The target is a DUF4402 domain-containing protein from Massilia, possibly one domain of a longer chain. The site considered here is a patch of strands and adjoining loops, and the binder is a nanobody.

Target sequence: MPAMSSPPLNTTDACLRCARLLRRSGTLGVIACLLAAMPARAQLKAVAAGDLAFGRFAAISTGFVSVGTNGARSSGGGVVLLTSAGAPARFTISDKKPANANLVYIVSLPASATISNGASSMTLTDFVSSPAGGGVLSGGTQVLAVGATLQVAAGQRRGNYNGNFNITIEYQ

Starting nanobody: QLQLVESGGGLVQAGGSMRLSCAASGSIRGKIMGWHRQAPGKQRELVAAIINSGTYYDDSVKGRFTISRDNTKNTVYLQMNSLKVEDTAVYYCARAEPGVGDKYYWGQGTQVTVSS

The two are predicted to dock like this:
């Protein structure tokens, strides 16, 4: 349960949308600020439904393990994949309000993240999502899959590594 | 296609030594080469691997086994010292297929039996 939990999501609320609305229409900021007064009622949710998993591997020298949004694993350099499955992170994106059932949302992925076994760490890079960059709630829900690349150092210590990463979901 | 042929297996008493060889039909330069083993009723497991300047050993064999290679002979070796009954298995030479999950080119295997 904990792999997708944790550091607060940095949500951009209605105040940012008010600012965008002002620039687009040239309308007075008062109107945009009234719309921003409803952020607590925005129902866009992202709930973790599955952990990003790179599976088991052996680090002979510097290399990488990638997990795609479909869960396929690949490796390069001095990394040997062992028999195990990879998995993308999965999030259920939803909004129960009928008026929002077909809105476009944007996903922001981290530039990097860290996993640790307590004594050593590795960096994740090249986060990707499906749908890429965001999506459309069709019927009020969508599964967002997130993959990444794990950078493995020469002499990487063995062990079970884990960590957390954040995504940010917002309406366009 | 690439063929890998193991040799050097056999019967040895515990505490003894044995050297396995793996001759490849093509270049092994720059490739990940490894030795795996499969004991009866167990899954095949990676024992040791080598690419250029780097080596990997499973904890159960570290300090007792040494992997090496001769690129001019396209041959990979596994020197096994201080053998234990638990080392009894079929040993397979493998070359890892770059960029593809856990796919390997496999040899036919050579039996290593360690008697007490």
């Amino acid at each position: 349960m904990p792999a997708m939990s944790s550091p607060p999501l940095n949500t951009t609320d209605a105040c940012l949308r008010c600012a965008r609305l002002l620039r687009r229409s040239g309308t007075l900021g008062v109107i945009a600020c009234l719309l921003a007064a409803m952020p607590a009622r925005a129902q866009l949710k992202a709930v973790a439904a599955g952990d990003l998993a790179f599976g088991r591997f052996a680090a002979i020298s510097t290399g990488f393990v990638s997990v795609g949004t479909n869960g396929a694993r690949s490796s390069g350099g001095g990394v040997v994949l062992l028999t195990s499955a990879g998995a993308p992170a999965r999030f259920t994106i939803s909004d129960k309000k009928p008026a929002n059932a077909n809105l476009v949302y944007i996903v922001s992925l981290p530039a990097s993240a860290t996993i640790s076994n307590g004594a050593s760490s590795m960096t994740l890079t090249d986060f990707v999502s499906s749908p890429a960059g965001g999506g459309v709630l069709s019927g009020g829900t969508q599964v967002l899959a997130v993959g990444a690349t794990l950078q493995v150092a020469a002499g990487q210590r063995r062990g079970n590594y884990n960590g957390n990463f954040n995504i940010t979901i917002e309406y366009q | 296609q690439l063929q890998l042929v193991e040799s050097g297996g056999g019967l040895v008493q515990a505490g003894g030594s044995m050297r396995l060889s793996c001759a490849a039909s093509g270049s092994i330069r720059g490739k990940i080469m490894g030795w795996h083993r499969q004991a009866p009723g167990k899954q095949r497991e990676l024992v040791a691997a080598i690419i250029n300047s780097g080596t990997y050993y499973d904890d159960s064999v570290k300090g007792r086994f040494t992997i090496s290679r001769d690129n001019t002979k396209n041959t990979v070796y596994l020197q096994m010292n201080s053998l234990k009954v638990e080392d009894t298995a079929v040993y397979y030479c493998a070359r890892a297929e770059p960029g593809v999950g856990d796919k390997y080119y496999w040899g036919q295997g050579t039996q290593v039996t360690v008697s007490s």

None of these binders has been made or assayed, so all structures and outcomes are computed predictions. Residues are numbered sequentially along each chain, not by an antibody scheme. Each step makes substitutions in the binder and is compared with the baseline, the best design so far.

## Step 1: Position 56

What happens on changing Tyr56 to Arg in CDR2?

Prediction: The modelled interface deteriorates, and the starting design remains the baseline. An aromatic ring gives way to a flexible, positive side chain, but neither design can be placed reliably on the target, so contacts offer no explanation.

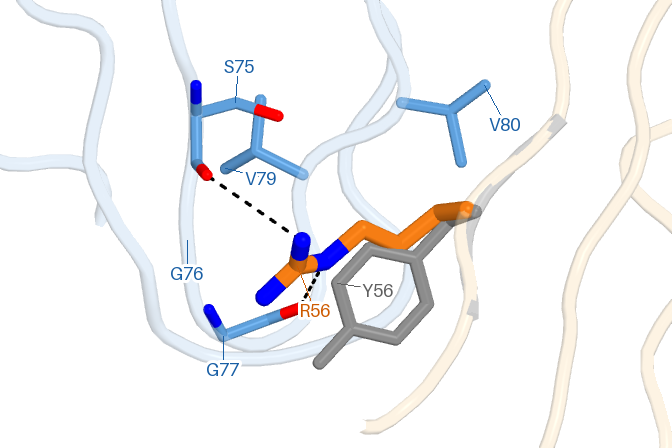
Tyr56 to Arg is overlaid near target Ser75, Gly76, Gly77, Val79 and Val80, with the old side chain gray, the new orange and target residues blue. Dashes in these pictures mark polar contacts in a single prediction; a bond that most other predictions lack is treated as absent in the text.

## Step 2: Position 104

How does Tyr104 to Asp, in CDR3, fare?

Prediction: Here too the modelled interface deteriorates, so Tyr104 stays. A short carboxylate offers less packing surface and costs more to bury than a ring, though without a dependable pose that explanation is only a guess.

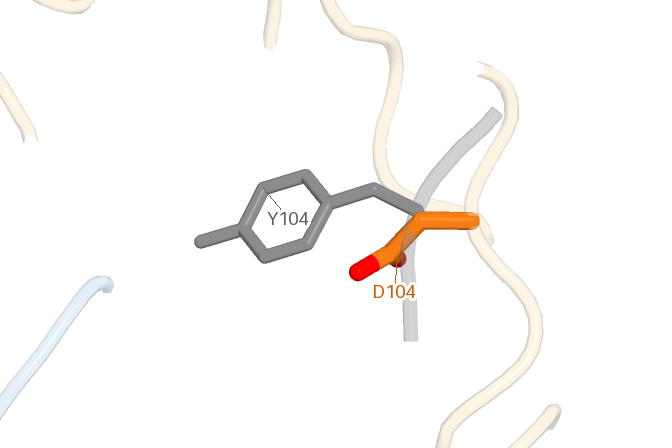
Tyr104 to Asp is shown, with no target residue near enough to draw.

## Step 3: Position 102

What follows from changing Asp102 to Met in CDR3?

Prediction: The modelled interface deteriorates, and Met is dropped. The binder's placement is uncertain before and after. Trading this negative charge for a nonpolar chain is evidently not enough to help.

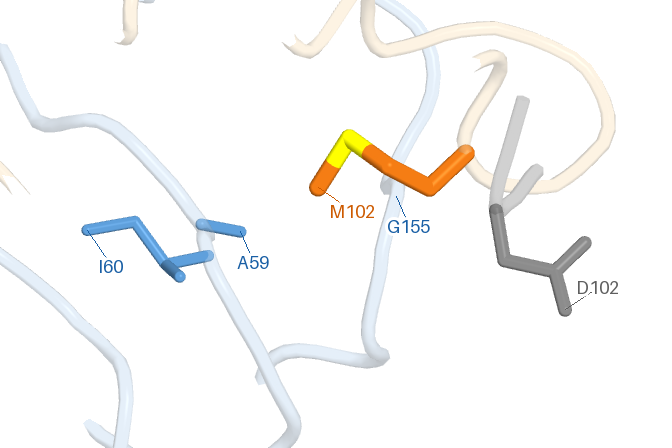
Asp102 to Met is overlaid near target Ala59, Ile60 and Gly155.

## Step 4: Position 102 again

And if the substitution is Asp102 to Asn?

Prediction: The modelled interface improves, and Asn102 enters the baseline. The binder now takes a credible pose, in which Asn102 rests against target Leu81 and hydrogen-bonds to its backbone. Asn is about the size of Asp, but its neutral amide can donate a hydrogen bond. Neither the Asp nor the Met side chain can, which may explain the preference.

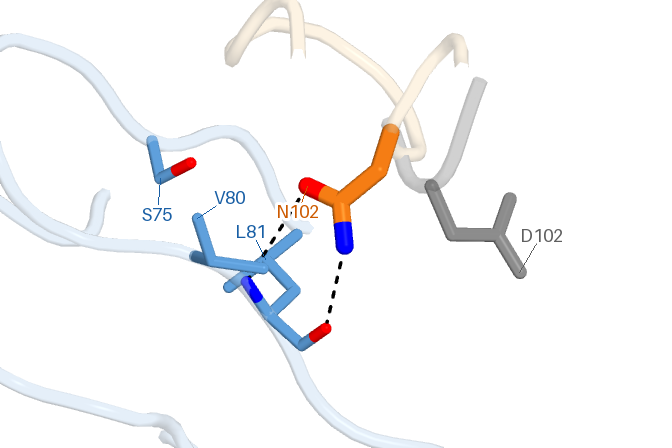
Asp102 to Asn is overlaid beside target Ser75, Val80 and Leu81.

## Step 5: Positions 50, 54 and 58

What do Ile50 to Leu, Gly54 to Thr and Asp58 to Tyr do together in CDR2?

Prediction: The modelled interface deteriorates sharply, and none is kept. In the baseline, Ile50 and Gly54 graze target Ile60, while Asp58 brushes target Gly26, Thr27 and Arg158. The variant has no reliable pose. Added bulk may crowd these light contacts, but no single substitution can be blamed.

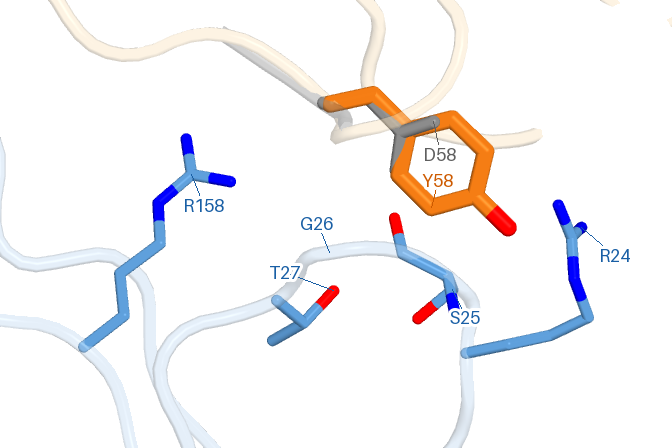
Asp58 to Tyr is overlaid near target Arg24, Ser25, Gly26, Thr27 and Arg158.

## Step 6: Position 100

What is the effect of Val100 to Thr in CDR3?

Prediction: With Thr the modelled interface deteriorates, so the baseline stands. Val100 lightly contacts target Arg73 and Ser74, whereas Thr100 skims target Ser74 and Leu81. Although only a methyl becomes a hydroxyl, binder Asn102 loses its hydrogen bond to the target Leu81 backbone, a plausible source of the decline.

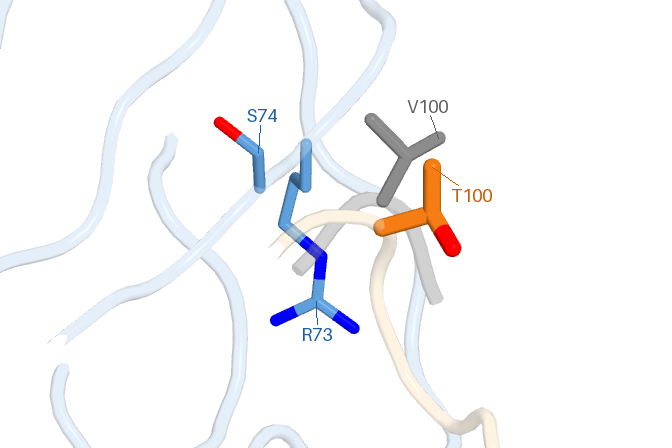
Val100 to Thr appears with target Arg73 and Ser74.

## Step 7: Positions 51, 52 and 100

What if Ile51 to Lys and Asn52 to Gly, in CDR2, accompany Val100 to Thr?

Prediction: The modelled interface improves greatly, and all three join Asn102 in the baseline. Where Ile51 lies against target Ile60, Lys51 lies against target Gly78. Position 52 makes no lasting contact either way, and position 100 still grazes target Arg73 and Ser74.

Since Thr100 alone is unfavorable, the gain probably depends on one or both CDR2 substitutions. The long Lys chain may reach the exposed backbone at target Gly78, and binder Gly52 may ease a turn, but their effects are not separated.

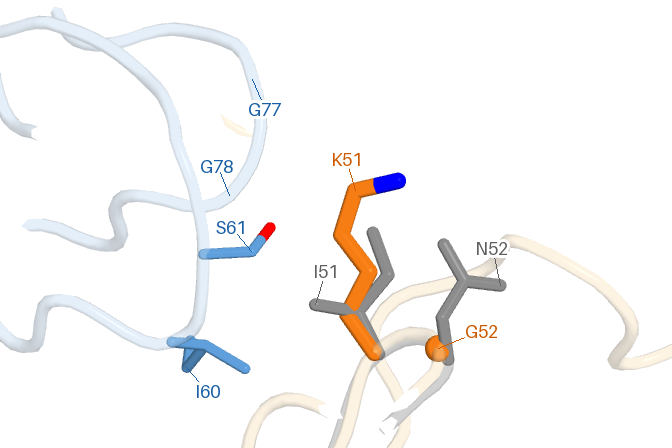
Ile51 to Lys and Asn52 to Gly are overlaid near target Ile60, Ser61, Gly77 and Gly78.

## Step 8: Positions 56, 98 and 102

How does Tyr56 to Ile in CDR2 combine with Pro98 to Leu and Asn102 to Tyr in CDR3?

Prediction: The modelled interface deteriorates severely, leaving the baseline unchanged. Tyr56 ordinarily packs against target Ala58 and Arg158, Pro98 sits on target Gly76, and Asn102 bonds to the target Leu81 backbone. With a flat ring, a loop-stiffening proline and a small amide all replaced, no trustworthy pose remains, and any of the three could be responsible.

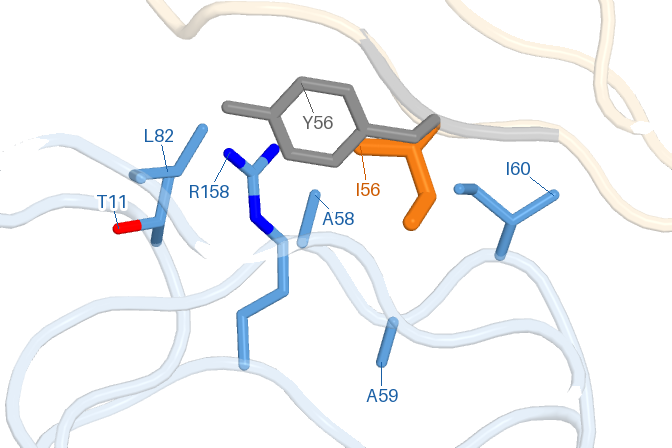
Tyr56 to Ile is overlaid near target Ala58, Ile60, Leu82 and Arg158.

## Step 9: Positions 56 to 58

What comes of Tyr56 to Phe, Tyr57 to Arg and Asp58 to Asn in CDR2?

Prediction: The modelled interface deteriorates greatly, and the set is discarded. All three original residues meet target Arg158: Tyr56 by packing, Tyr57 through a backbone hydrogen bond and Asp58 only faintly. The variant cannot be placed with confidence. Adding a positive charge and removing a negative one near that arginine may repel it.

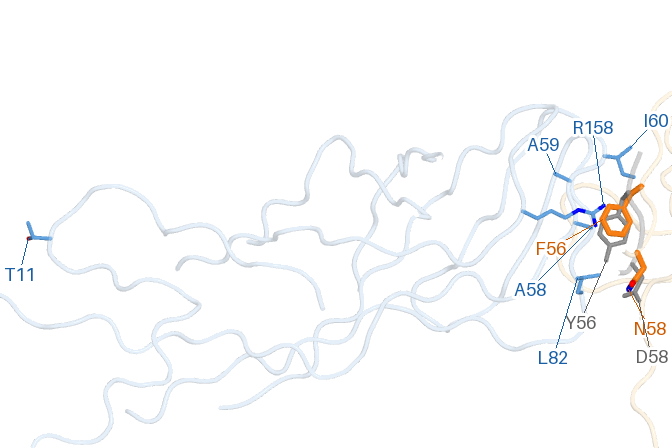
Tyr56 to Phe and Asp58 to Asn appear with target Ala58, Ile60, Leu82 and Arg158.

## Step 10: Positions 56, 98 and 99

What happens with Tyr56 to Arg in CDR2, plus Pro98 to Ala and Gly99 to Glu in CDR3?

Prediction: The baseline holds, as the modelled interface deteriorates steeply. No dependable pose emerges. In the baseline arrangement, Arg56 would face a like charge at target Arg158, Ala98 would offer target Gly76 less surface, and Glu99 would add bulk where Gly99 hydrogen-bonds to target Ser75, backbone to backbone. Each is a possible cause.

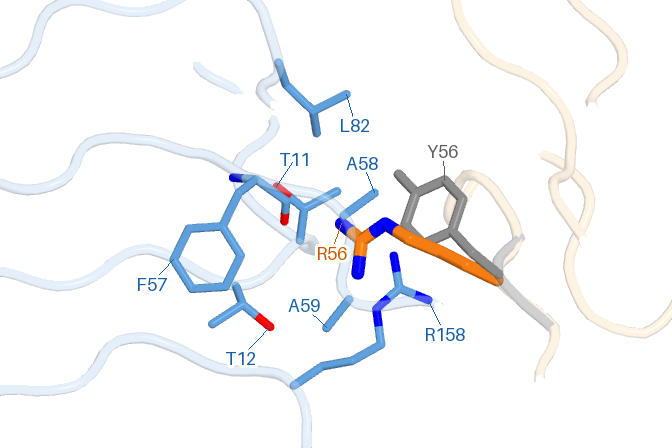
Tyr56 to Arg is overlaid near target Phe57, Ala58, Leu82 and Arg158.

## Step 11: Positions 55, 101 and 104

How do Thr55 to Tyr in CDR2 and Gly101 to Thr and Tyr104 to Trp in CDR3 fare?

Prediction: The modelled interface deteriorates, and none carries forward. Three glancing contacts give way to firmer ones: Tyr55 makes a backbone hydrogen bond to target Asn10, Thr101 packs against target Ser74, and Trp104 against target Val80. However, the binder shifts, losing the Pro98 packing and the hydrogen bonds of Gly99 and Asn102. Those losses seem to outweigh the gains.

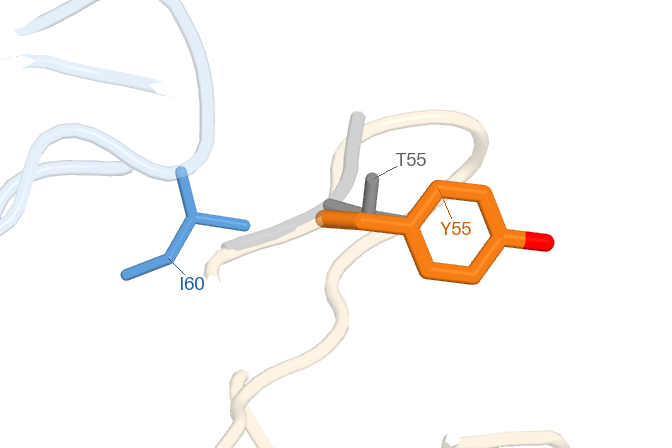
Thr55 to Tyr is shown beside target Ile60.

## Step 12: Positions 32, 58 and 102

What results from Ile32 to Val, Asp58 to Trp and Asn102 to Phe, one in each CDR?

Prediction: By a wide margin the modelled interface deteriorates, so the baseline stays. Ile32 covers target Gly78 and Val80, which the shorter Val may do less well. Trp58 adds bulk near target Arg158, and the Phe102 ring cannot reproduce the hydrogen bond to target Leu81. The variant's pose is unresolved, so these reasons are tentative.

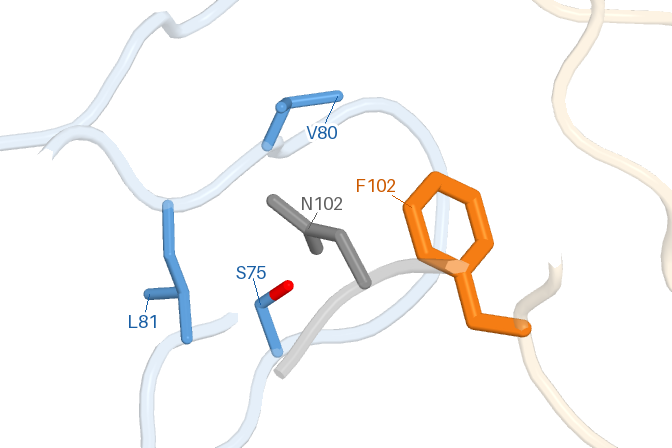
Asn102 to Phe is overlaid beside target Ser75, Val80 and Leu81.

## Step 13: Positions 51, 100 and 101

What does Lys51 to Leu in CDR2 do alongside Thr100 to Tyr and Gly101 to Asp in CDR3?

Prediction: The modelled interface deteriorates markedly, and all three are dropped. Lys51's packing on target Gly78 becomes a loose touch of Leu51 on target Ile60, Ser61, Gly77 and Gly78. Tyr100 only grazes target Ser74, and Asp101 brushes target Arg73 without forming a salt bridge. Binder Tyr104 gains packing on target Val80 and a hydrogen bond to the target Leu81 backbone, apparently too little to compensate.

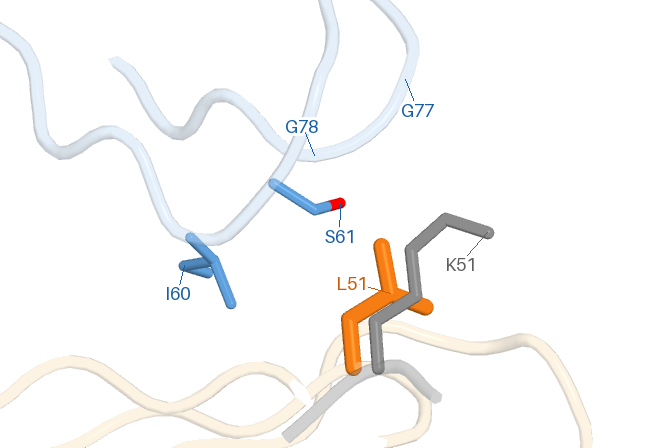
Lys51 to Leu appears with target Ile60, Ser61, Gly77 and Gly78.

## Step 14: Positions 51, 100 and 102

What if Lys51 to Leu comes instead with Thr100 to Val and Asn102 to Asp?

Prediction: Again the modelled interface deteriorates greatly, and the baseline is retained. Leu51 is just as loosely engaged, and Val100 skims the same residues as Thr100. Asp102 rests on target Leu81 without Asn's hydrogen bond. New hydrogen bonds link binder Gly101 and Tyr104 to the target backbone at Arg73 and Leu81, respectively, yet the losses at 51 and 102 may matter more.

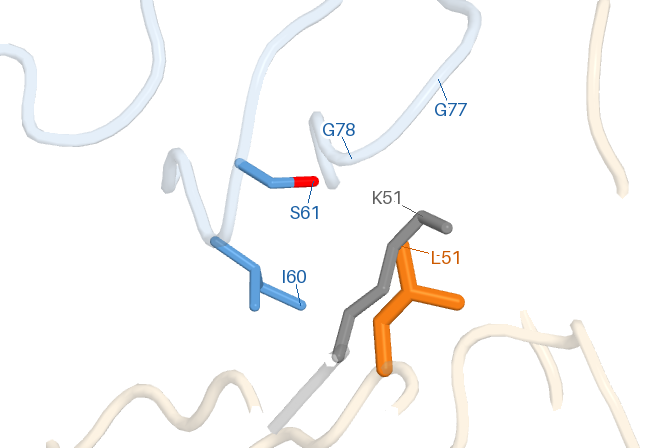
Lys51 to Leu is drawn among target Ile60, Ser61, Gly77 and Gly78.

## Step 15: Position 49

How does the design respond to Ala49 to Arg in CDR2?

Prediction: From this substitution alone the modelled interface deteriorates severely, so Ala49 stays. Its methyl group sits against target Ile60, while the Arg variant finds no convincing pose. A long, charged side chain probably cannot fit this close, nonpolar contact.

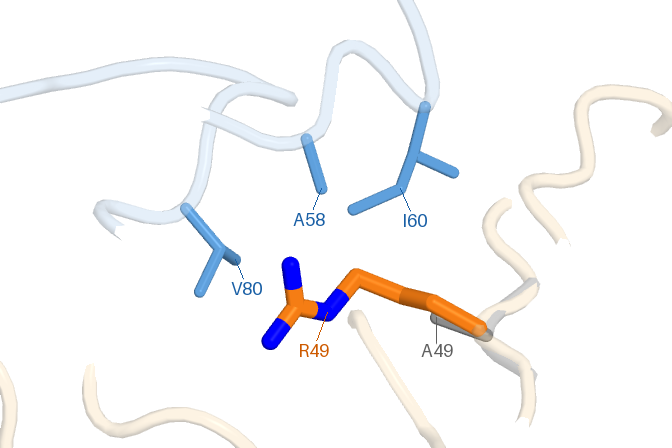
Ala49 to Arg is overlaid near target Ala58, Ile60 and Val80.

## Step 16: Positions 51, 56 and 99

What follows from Lys51 to Phe and Tyr56 to Phe in CDR2, with Gly99 to Tyr in CDR3?

Prediction: The modelled interface deteriorates sharply, and nothing is kept. The original residues engage target Gly78, Ala58, Arg158 and Ser75, whereas the variant's placement is uncertain. Phe56 removes only a hydroxyl, so the rings added at 51 and 99 are likelier causes, though the step cannot establish that.

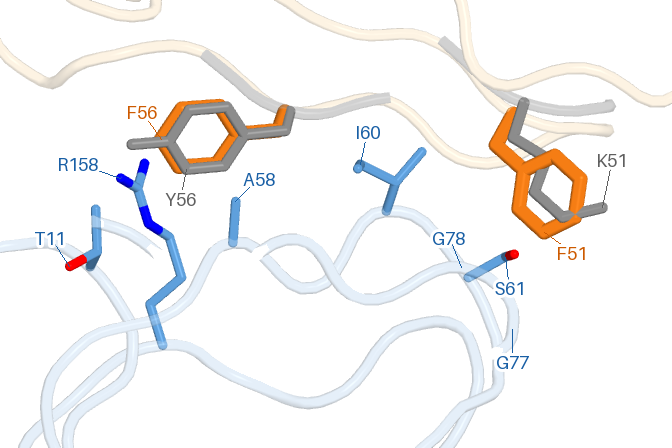
Tyr56 to Phe and Lys51 to Phe are overlaid near target Ala58, Ile60, Gly78 and Arg158.

## Step 17: Positions 51, 54 and 99

What about Lys51 to Gln and Gly54 to Phe in CDR2, with Gly99 to Ser in CDR3?

Prediction: The modelled interface deteriorates steeply, and the baseline stands. Gln51 hydrogen-bonds to target Ser61, Phe54 leans on that same serine, and binder Tyr104 gains contacts with target Val80 and Leu81. But Ser99 has no stable contact in place of Gly99's bond to target Ser75, and binder Pro98 no longer packs against target Gly76. Loosening this part of CDR3 may cost more than the new contacts return.

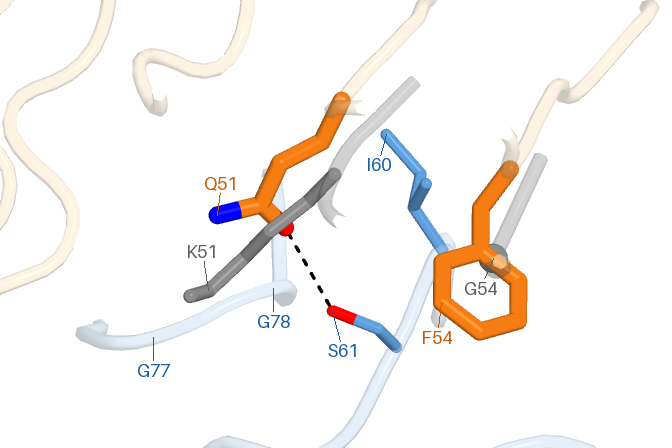
Lys51 to Gln and Gly54 to Phe appear with target Ile60, Ser61, Gly77 and Gly78.

## Step 18: Position 99

What does Gly99 to Ala, in CDR3, do by itself?

Prediction: The modelled interface deteriorates greatly, so Gly99 stays. The backbone hydrogen bond disappears, leaving Ala99 just brushing target Ser74 and Ser75. The binder shifts, losing Pro98's packing on target Gly76 and Tyr57's bond to target Arg158. Binder Lys62 also moves away from that arginine's like charge, without rescuing the design. Glycine probably permits a close approach or backbone shape that even a methyl group prevents, consistent with the Glu, Tyr and Ser variants.

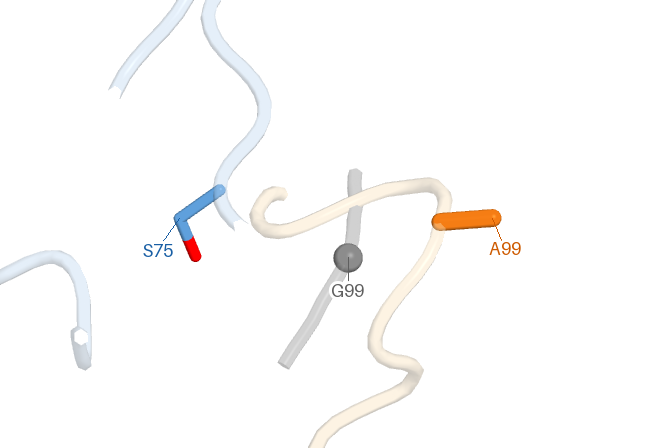
Gly99 to Ala is shown beside target Ser75.

## What the target wants

The best design is that of step 7, with a modelled interface far better than the start's. It carries Ile51 to Lys, Asn52 to Gly, Val100 to Thr and Asp102 to Asn, and its interface is predicted with moderate confidence.

Final nanobody: QLQLVESGGGLVQAGGSMRLSCAASGSIRGKIMGWHRQAPGKQRELVAAIKGSGTYYDDSVKGRFTISRDNTKNTVYLQMNSLKVEDTAVYYCARAEPGTGNKYYWGQGTQVTVSS

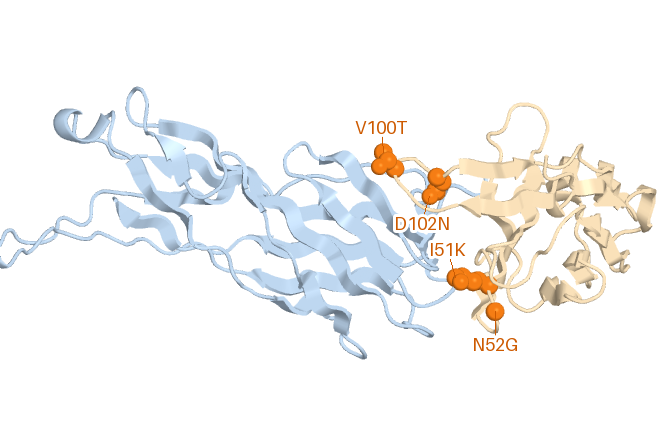
The whole complex shows the target in pale blue and the binder in pale orange, with side chains that differ from the start as orange spheres.

The predictions favor a CDR3 that lies close to the target's strand backbone: Pro98 on target Gly76, Gly99 bonded to target Ser75, and a small neutral amide at 102 bonded to target Leu81. Single substitutions directly support Gly99 and Asn102.

In CDR2 they favor a small nonpolar residue at 49 against target Ile60, and Tyr56 against target Ala58 and Arg158. Lys51, on target Gly78, and its neighbor Gly52 are supported only in combination. Binder Ile32 adds nonpolar packing on target Gly78 and Val80, as framework Leu46 does on target Leu82. Target Arg158 also meets binder Tyr57's backbone and forms a salt bridge with framework Asp59, though framework Lys62 puts a like charge nearby. No step varies these framework residues.

The models argue against adding a side chain at 99, placing Arg at 49 or 56, or using Asp at 104. They also disfavor gaining new contacts at the expense of the hydrogen bonds made by Gly99 and Asn102.